# Side-chain substitutions in a nanobody designed against RelE

The target was RelE from Alphaproteobacteria, the toxin of a toxin–antitoxin addiction module. The site comprised one face of a helix near the C-terminus, the adjoining strands and nearby loops. All structures and binding effects described here were computed, and none should be taken as an experimental result.

Target sequence: MKIVRTRRYLKDLKRIRATEAKVAALHASIVANPAAGDVVIGLKGVRKIRFPLGNKGKSGGGRAVYLLMIGDDVAVMLKAYAKNEQADLSADDCKAIFSAIKEMTDD

Starting nanobody (VHH) sequence: EVQLVESGGGLVQPGGSLRLSCTTSTSLSNVWYMGWYRQAPGKQRELVASIIHKRFRDYADSMKGRFTISRDNARNTVFLEMNNLTTEDTAVYYCNAEVLLPSGRFRDYWGQGTQVTVSS

Computed backbone of the complex, before any changes:
Amino acid sequence: MKIVRTRRYLKDLKRIRATEAKVAALHASIVANPAAGDVVIGLKGVRKIRFPLGNKGKSGGGRAVYLLMIGDDVAVMLKAYAKNEQADLSADDCKAIFSAIKEMTDD
Amino acid sequence: EVQLVESGGGLVQPGGSLRLSCTTSTSLSNVWYMGWYRQAPGKQRELVASIIHKRFRDYADSMKGRFTISRDNARNTVFLEMNNLTTEDTAVYYCNAEVLLPSGRFRDYWGQGTQVTVSS
């Protein structure tokens, strides 16, 4: 299983101050069990998975959104956000996810 | 309202080929997901092939190597090329699309279906 990171996902990780250790653990967990994330209703192929953020002093967790391509053995990381930022994907998030895939498929 | 129109179904002999088309009333630039599903009499509807945007393809295991999904953005059309057909491929084939609406939400649309019959 290969982890492909979009430009938007990398910006998101920086915004939420996800540590390298937490991100590595997240990606390892997806590689170990690609289908562990919850299916995102209304956005076929996309899953959402929880992961811890920051140090012990910060409560809550992060959410990572990825496209699972079983046929290609690839997980495309689309978005990350902190639990306290939002409960669910917004209309703007859905637009951003589509844009991220367009960037990858435009030569 | 987005409309999907399937075509290209029909009667074909075993070992034959067909090309199904699904034309959308909206630009494919707004289409996140296109999928082909089929339903044989007495069976559940099943995924045959799907494509996300213009690159990420997936196929049911039994269709690998025989079926190919593709998109033509200029014609707002998604194709299913079906080769080496057997009687087991007899079904109504449905086109499905997930479209990004101006609101920023995705909505699911289905075509009416096209009959594929594989018979001697």
């Amino acid at each position: 299983m290969k982890i492909v990171r979009t430009r938007r996902y990398l910006k998101d990780l920086k915004r939420i101050r996800a540590t390298e250790a937490k991100v590595a653990a997240l990606h390892a967990s997806i590689v170990a069990n690609p289908a562990a994330g919850d299916v995102v209703i209304g956005l076929k192929g996309v899953r959402k998975i929880r992961f811890p953020l920051g140090n012990k002093g910060k409560s809550g967790g992060g959410r990572a959104v990825y496209l699972l391509m079983i046929g290609d053995d690839v997980a495309v990381m689309l978005k990350a956000y902190a639990k306290n930022e939002q409960a669910d994907l917004s209309a703007d998030d859905c637009k951003a996810i589509f844009s991220a895939i367009k960037e990858m498929t435009d030569d | 309202e987005v409309q999907l129109v399937e075509s290209g179904g029909g009667l074909v002999q075993p070992g034959g080929s067909l090309r199904l088309s699904c034309t959308t009333s909206t630009s494919l630039s707004n289409v996140w997901y296109m999928g082909w599903y089929r339903q044989a009499p007495g069976k559940q509807r099943e995924l045959v092939a799907s494509i996300i945007h213009k690159r990420f393809r997936d196929y049911a295991d039994s269709m690998k190597g025989r079926f190919t999904i593709s998109r033509d953005n200029a014609r707002n059309t998604v194709f299913l090329e079906m080769n080496n057909l057997t009687t087991e491929d007899t079904a109504v084939y449905y086109c499905n699309a997930e479209v990004l609406l101006p609101s920023g939400r995705f909505r699911d649309y289905w075509g009416q279906g096209t009959q594929v019959t594989v018979s001697s």

Residues were numbered sequentially along each chain, without an antibody numbering scheme. All substitutions were in the binder. Each design was built on and compared with the baseline, the best design up to that point, beginning with the starting nanobody.

## Contacts with the helix and adjoining strands

Design 1 combined His53Leu with Gly104Ile, and predicted affinity fell sharply. In CDR2, His53 had rested against target Phe98, Ile101 and Lys102 and hydrogen-bonded to Thr105, a bond that leucine's side chain cannot make. Gly104 in CDR3 had grazed target Ala91, Cys94 and Lys95, where isoleucine may have been too bulky. No reliable pose emerged to distinguish these explanations.

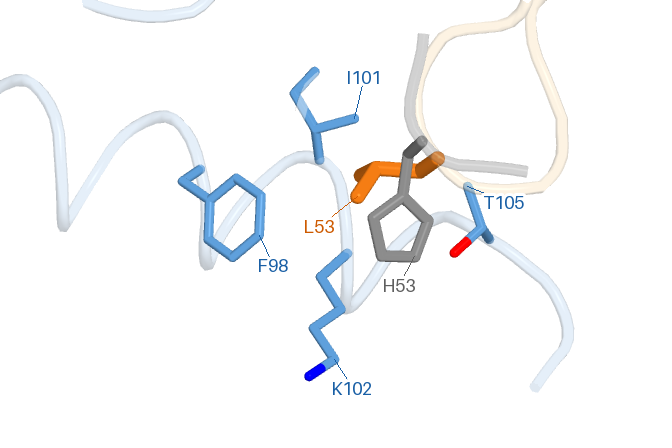
His53Leu beside target Phe98, Ile101, Lys102 and Thr105, with the old side chain gray, the new one orange and target residues blue. These views use one predicted model apiece and draw its polar contacts as dashes; the text follows the consensus of the predictions, so the two can differ.

Design 2, carrying Ser29Ile, Leu100Lys and Phe106Tyr, was a much poorer predicted binder and could not be placed with confidence. Ser29 in CDR1 had bonded to target Lys102 through its backbone. In CDR3, Leu100 had contacted target Lys95 and Phe98, and Phe106 had lain against target Leu43, Cys94 and Phe98. A positive charge near Lys95, or a hydroxyl in that hydrophobic patch, could have been unfavorable.

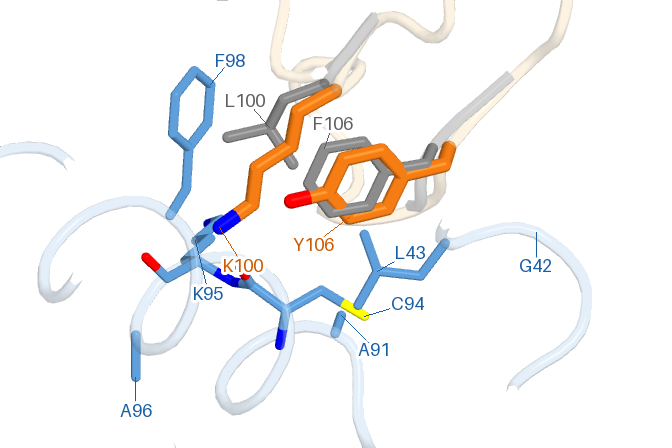
Phe106Tyr and Leu100Lys superposed on the baseline pose, near target Leu43, Cys94, Lys95 and Phe98.

In design 3, Val31Ala, His53Gly and Phe106Leu were together predicted to be strongly deleterious. All shortened side chains near target Phe98, although Val31 in CDR1 had only brushed it. The model found no convincing pose, plausibly because the rings at binder positions 53 and 106 had supplied much of the packing against the helix.

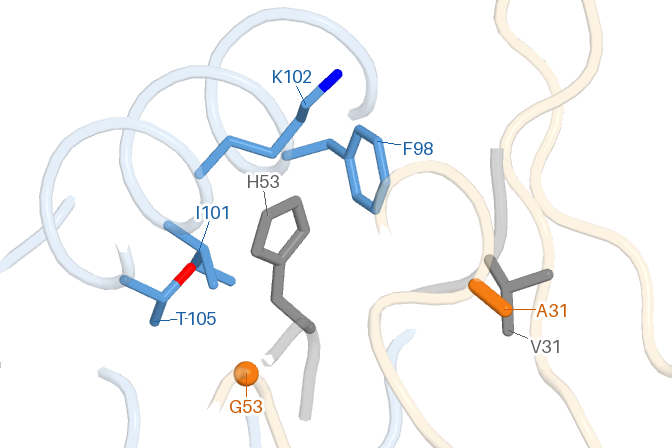
His53Gly and Val31Ala with target Phe98, Ile101, Lys102 and Thr105.

Design 4 paired Asn30Val with Phe106Val; predicted affinity dropped steeply, and the binding mode was unresolved. Asn30 in CDR1 had made only marginal contact with target Phe98. The larger loss was probably at binder position 106, since valine is hydrophobic but lacks the reach of the ring that had spanned target Leu43, Cys94 and Phe98.

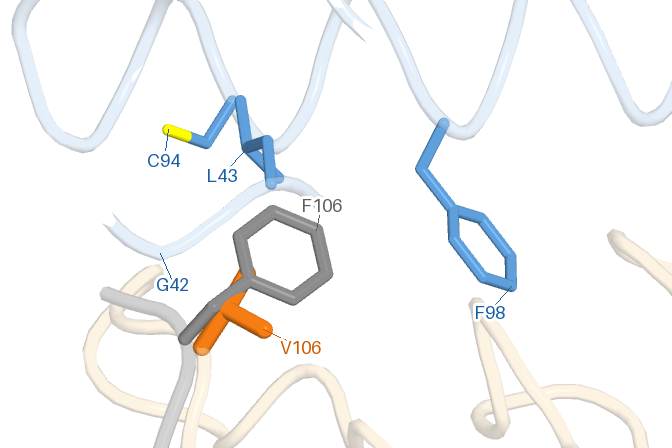
Phe106Val with target Gly42, Leu43, Cys94 and Phe98.

Phe56Trp and Arg105Leu made design 5 a far poorer predicted binder, with no dependable pose. Phe56 in CDR2 had sat against target Leu67, Met69, Val76 and Ile101, where the strands meet the helix, whereas Arg105 in CDR3 had lacked a stable contact. The larger indole may have fitted this hydrophobic surface badly, though its effect was not isolated.

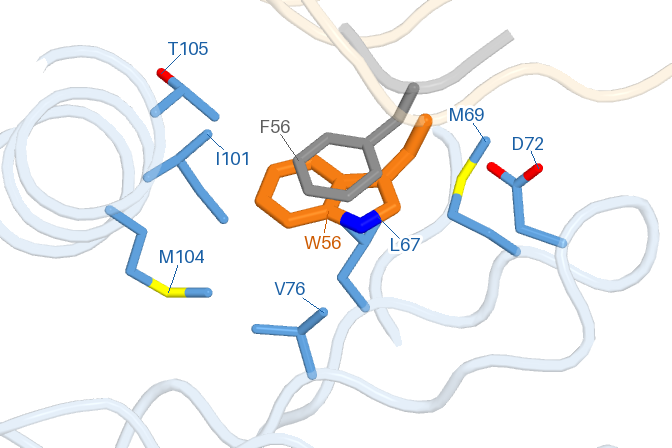
Phe56Trp with target Leu67, Met69, Val76 and Ile101.

## The helix face and the Lys44 loop

Design 6 introduced His53Tyr and Glu98Gln, and predicted affinity rose substantially. Tyr53 kept the packing against target Phe98, Ile101 and Lys102, while its hydrogen bond went to Asp106 instead of Thr105, consistent with tyrosine's longer reach. Gln98 in CDR3 retained glutamate's contacts with target Lys44, including the bond to its backbone, and added a bond to the Gly42 backbone and packing against Leu43. Unlike a carboxylate, its amide can donate hydrogen bonds as well as accept them.

Target Lys44 also changed partners, gaining a hydrogen bond from framework Tyr37 and losing its bond to binder Asn96 and its salt bridge with binder Asp108. Either substitution could have driven the improvement, and both were carried into the new baseline.

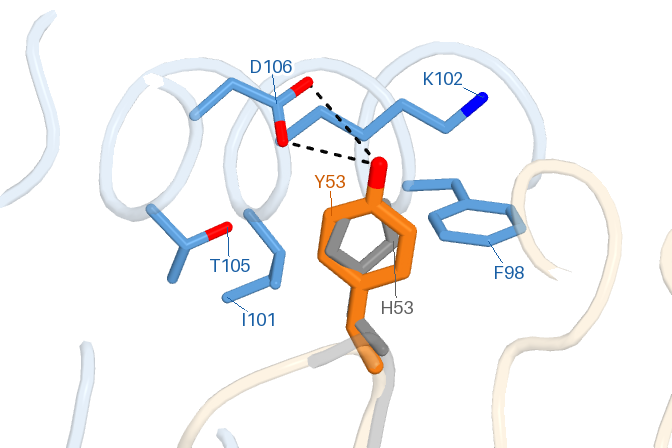
His53Tyr with target Phe98, Ile101, Lys102, Thr105 and Asp106.

Design 7, with Tyr33Phe and Leu100Gln, was predicted to be about neutral. Phe33 in CDR1 lay against target Lys44 as tyrosine had, suggesting that the hydroxyl was dispensable. Gln100 kept the contact with target Phe98 but not Lys95. Among other rearrangements, binder Asn96 regained its bond to Lys44 and binder Arg105 bonded to the backbone of target Leu89. The baseline was retained.

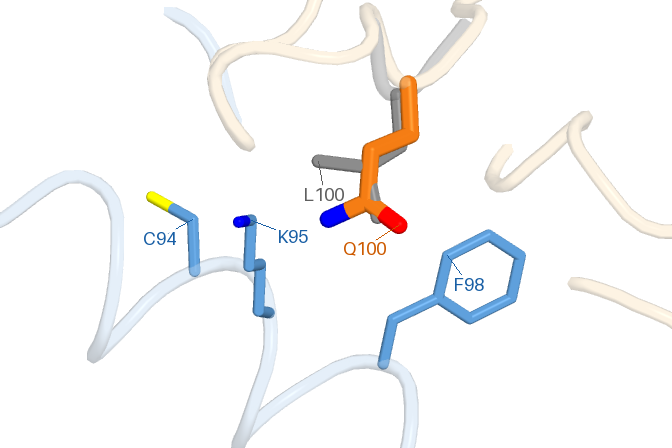
Leu100Gln with target Cys94, Lys95 and Phe98.

Design 8 combined Ser29Asn, Asn30Leu and Leu100Gln and was a better predicted binder. Asn29 preserved the backbone bond to target Lys102, Leu30 still only skimmed target Phe98, and Gln100 again touched Phe98 without Lys95. These contacts did not explain the gain. Gln100 had already appeared in a neutral pair, which hinted at a contribution from CDR1 without establishing it. All three substitutions entered the baseline.

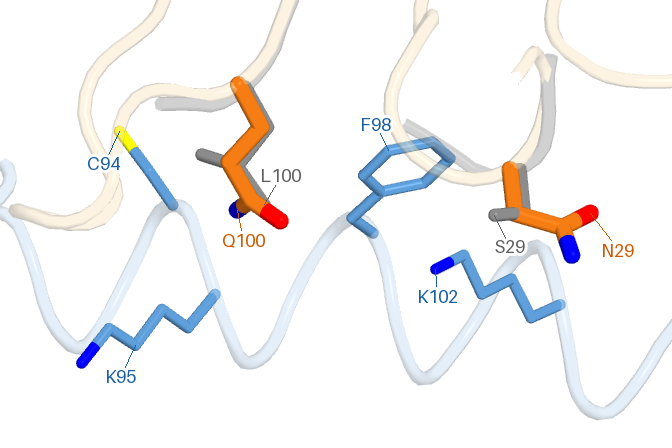
Leu100Gln and Ser29Asn with target Cys94, Lys95, Phe98 and Lys102.

## The center and rim of the site

Tyr33Thr, Phe56Trp and Arg105Tyr, in design 9, lowered predicted affinity greatly. The nanobody adopted a different pose, in which Thr33 had no steady partner and Trp56 had left the patch around target Leu67 and Met69 for Thr6 and Met104. Binder Arg105 had bonded to the target Leu89 backbone and contacted Ser90 and Ala91; Tyr105 lay instead against target Glu20 and Ala24. As in design 5, tryptophan may have been too large for the original patch.

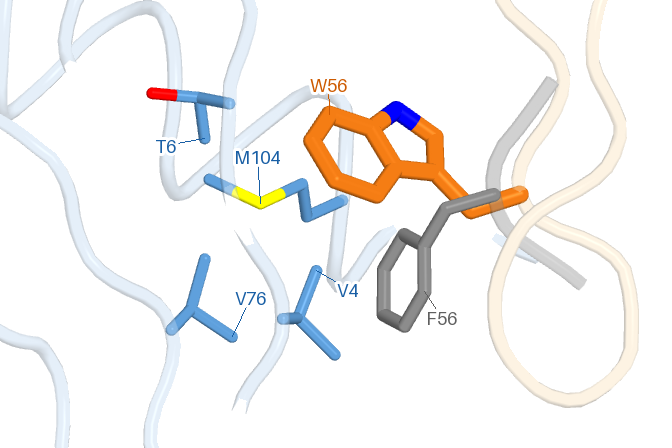
Phe56Trp with the two binders superposed, near target Val4, Thr6, Val76 and Met104.

Design 10 carried Tyr53His, Arg55Glu and Gly104Phe, a combination predicted to be highly deleterious. No pose was credible. Reverting position 53 gave up the tyrosine that had bonded to target Asp106, although histidine had supported a pose in the starting design. Replacing CDR2 Arg55, which had leaned on target Thr105, put a negative charge near that aspartate, and binder Phe104 may have crowded the helix.

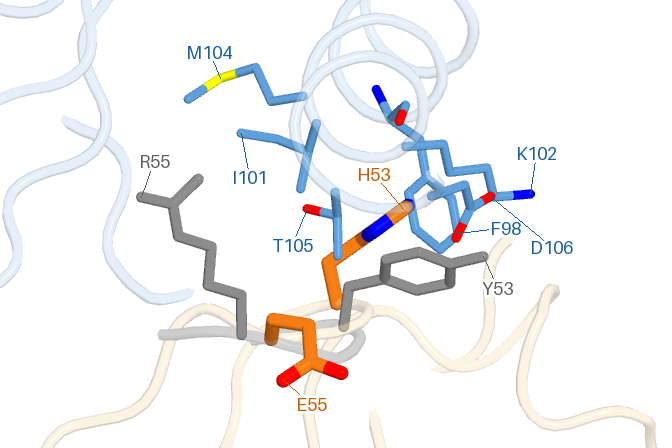
Tyr53His and Arg55Glu superposed on the baseline pose, near target Phe98, Lys102, Thr105 and Asp106.

With Asn29His and Gly104Asp, design 11 was a poorer predicted binder. His29 maintained the backbone bond to target Lys102. Asp104 just reached target Lys95, forming no salt bridge, and lost glycine's light contacts with Ala91 and Cys94, while binder Pro102 gained a backbone bond to Lys95. The contacts offered no clear cause, though CDR3 may have needed glycine's conformational freedom.

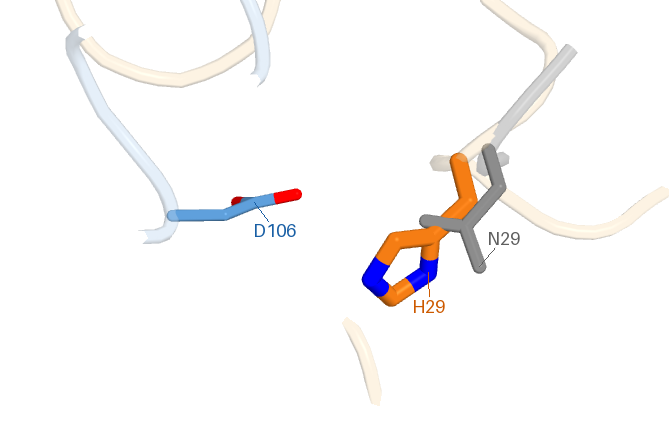
Asn29His with target Asp106.

Design 12 combined Tyr33Asp and Gln100Leu, and predicted affinity fell markedly. Asp33 formed a salt bridge with target Lys44, and Leu100 still contacted target Phe98. However, packing was lost between binder Gln98 and Lys44, binder Ile52 and target Met69, and binder Arg105 and target Ala91. Because Leu100 had been tolerated earlier, Asp33 was the likelier cause: an exposed ion pair may be a poor exchange for a ring against the lysine's aliphatic chain.

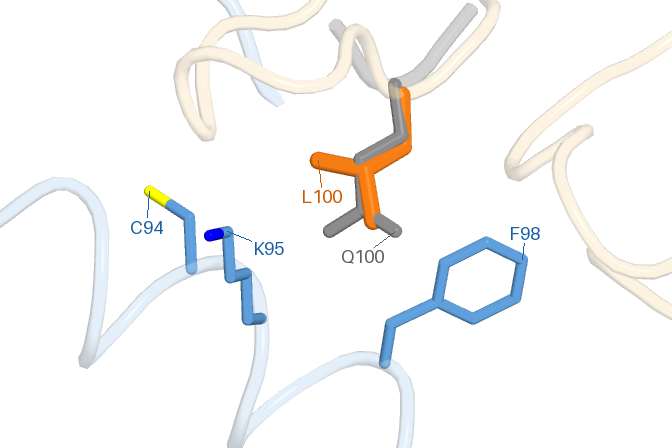
Gln100Leu with target Cys94, Lys95 and Phe98.

Tyr53Gly and Pro102Leu were jointly predicted to be deleterious in design 13. Gly53 kept only a faint contact with target Ile101, surrendering the packing along the helix and the bond to Asp106. Leu102 in CDR3, like proline, hardly met target Lys95. Binder Phe56 gained contact with target Thr105 and the binder Asp108 salt bridge to Lys44 returned, but these apparently did not make up for the missing ring.

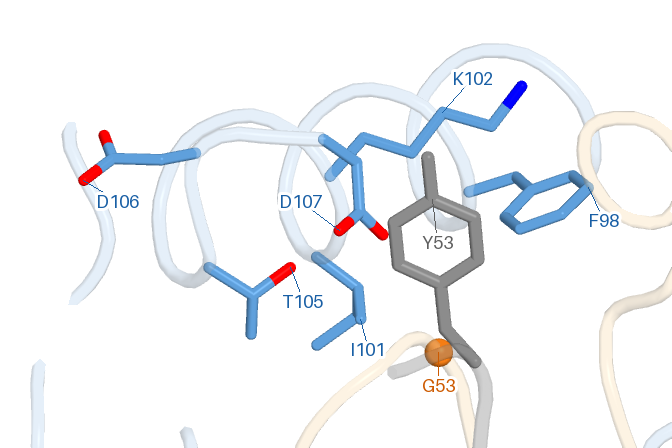
Tyr53Gly with target Phe98, Ile101, Lys102, Thr105 and Asp106.

## The hydrophobic strands and the CDR3 contacts

Design 14, bearing Leu30Gln, Phe56Asn and Arg57Pro, showed a large fall in predicted affinity. The pose shifted, and none of the new residues held a steady contact. Leu30 had only grazed target Phe98, and CDR2 Arg57 target Met69 and Asp72, whereas Phe56 had covered target Leu67, Met69, Val74, Val76 and Ile101. Asparagine was probably too small and polar for that surface, and proline may have distorted CDR2. Binder Ile52 also left target Leu67 and Met69, and binder Trp32 left Val46.

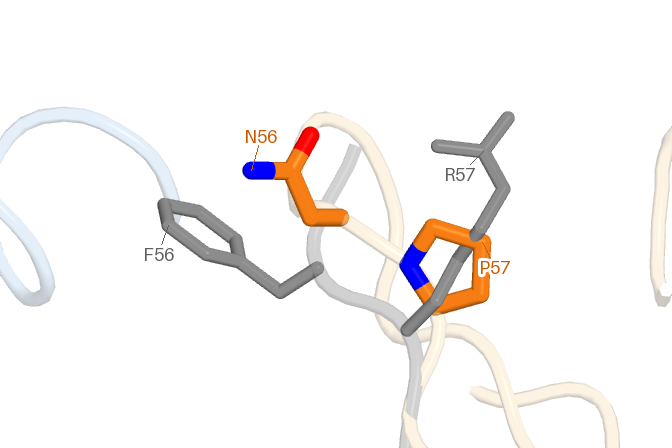
Phe56Asn and Arg57Pro with the two binders superposed and no target residues drawn.

In design 15, Trp32Asn, Ile52Val and Asp108Thr gave a much poorer predicted binder whose position remained uncertain. Trp32 in CDR1 had bridged target Leu43, Val46, Ile97, Phe98 and Ile101 and bonded to the Lys44 backbone. Asparagine could not cover that area, making this the most plausible cause. Valine also shortened the CDR2 side chain facing target Leu67 and Met69, while CDR3 Asp108 had been only loosely associated with Lys44.

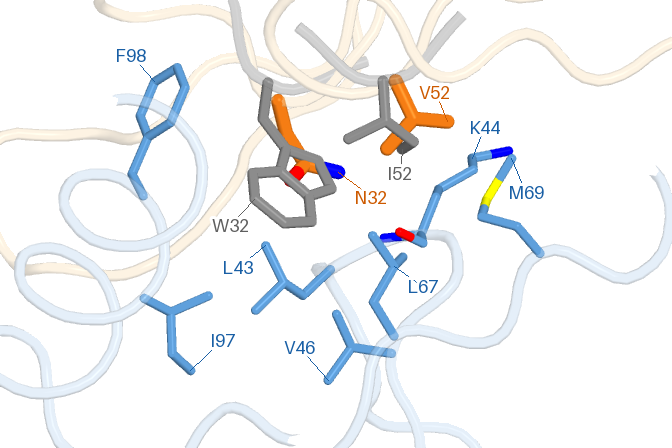
Trp32Asn and Ile52Val superposed on the baseline pose, near target Leu43, Lys44, Val46, Leu67, Met69, Ile97 and Phe98.

Design 16 paired Phe56Leu with Phe106Met, and predicted affinity declined. Leu56 lay along target Leu67, Leu68, Met69 and Ile70, no longer reaching Val74, Val76 or Ile101. Met106 kept target Leu43 but lost Cys94 and Phe98. Both replacements were hydrophobic, so the result suggested that ring shape mattered at one or both positions.

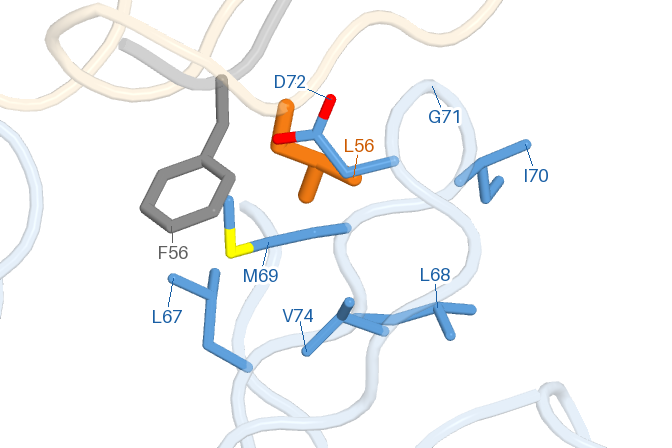
Phe56Leu with target Leu67, Leu68, Met69, Ile70 and Val74.

Gly104Arg and Asp108Tyr, in design 17, were predicted to be severely deleterious, and no pose could be assigned reliably. Arginine brought bulk and positive charge to a position bordering target Ala91, Cys94 and Lys95, while tyrosine removed a negative charge near target Lys44. Every replacement of binder Gly104 had occurred in a poorer design, though always alongside other substitutions.

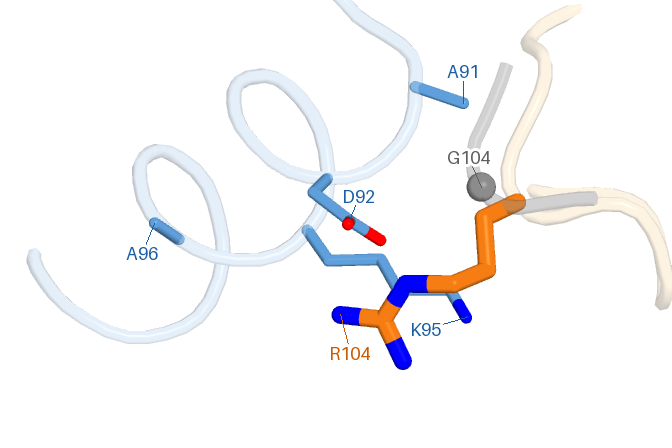
Gly104Arg superposed on the baseline pose, near target Ala91, Asp92, Lys95 and Ala96.

## The complete interface

Design 8 was the best overall, differing from the start by Ser29Asn, Asn30Leu, His53Tyr, Glu98Gln and Leu100Gln. It was a far better predicted binder than the starting nanobody, and its interface was modelled with moderate confidence.

Final sequence: EVQLVESGGGLVQPGGSLRLSCTTSTSLNLVWYMGWYRQAPGKQRELVASIIYKRFRDYADSMKGRFTISRDNARNTVFLEMNNLTTEDTAVYYCNAQVQLPSGRFRDYWGQGTQVTVSS

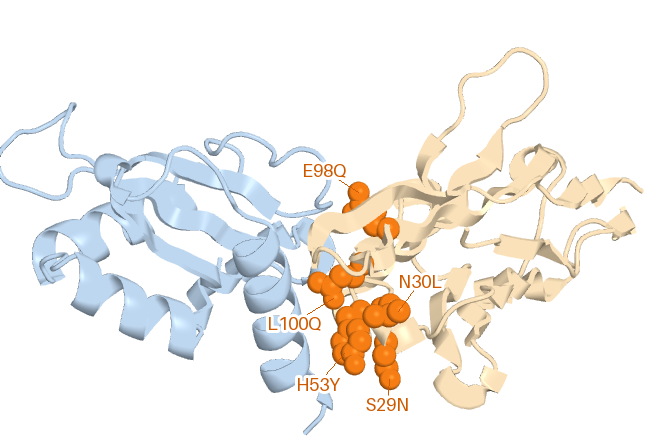
The whole final complex, with the target pale blue, the binder pale orange and side chains differing from the start as orange spheres.

The predictions favored aromatic coverage of the target's hydrophobic surface: binder Trp32 between the Lys44 loop and the helix, Phe56 with Ile52 on the strands, and Phe106 against target Leu43, Cys94 and Phe98. At binder position 53 they favored tyrosine, which both packed along the helix and bonded to target Asp106, with binder Lys54 adding a salt bridge to that aspartate. Around target Lys44, they favored a ring at binder position 33 and neutral hydrogen-bonding partners in Gln98 and Tyr37. Binder positions 29, 30 and 100 accepted some variation.

The changes to avoid, according to the predictions, were shrinking the aromatic side chains or exchanging them for polar ones, enlarging Phe56 to tryptophan, and adding a side chain at Gly104. Because substitutions were always made in groups, these preferences remained inferences from recurring patterns and modelled contacts.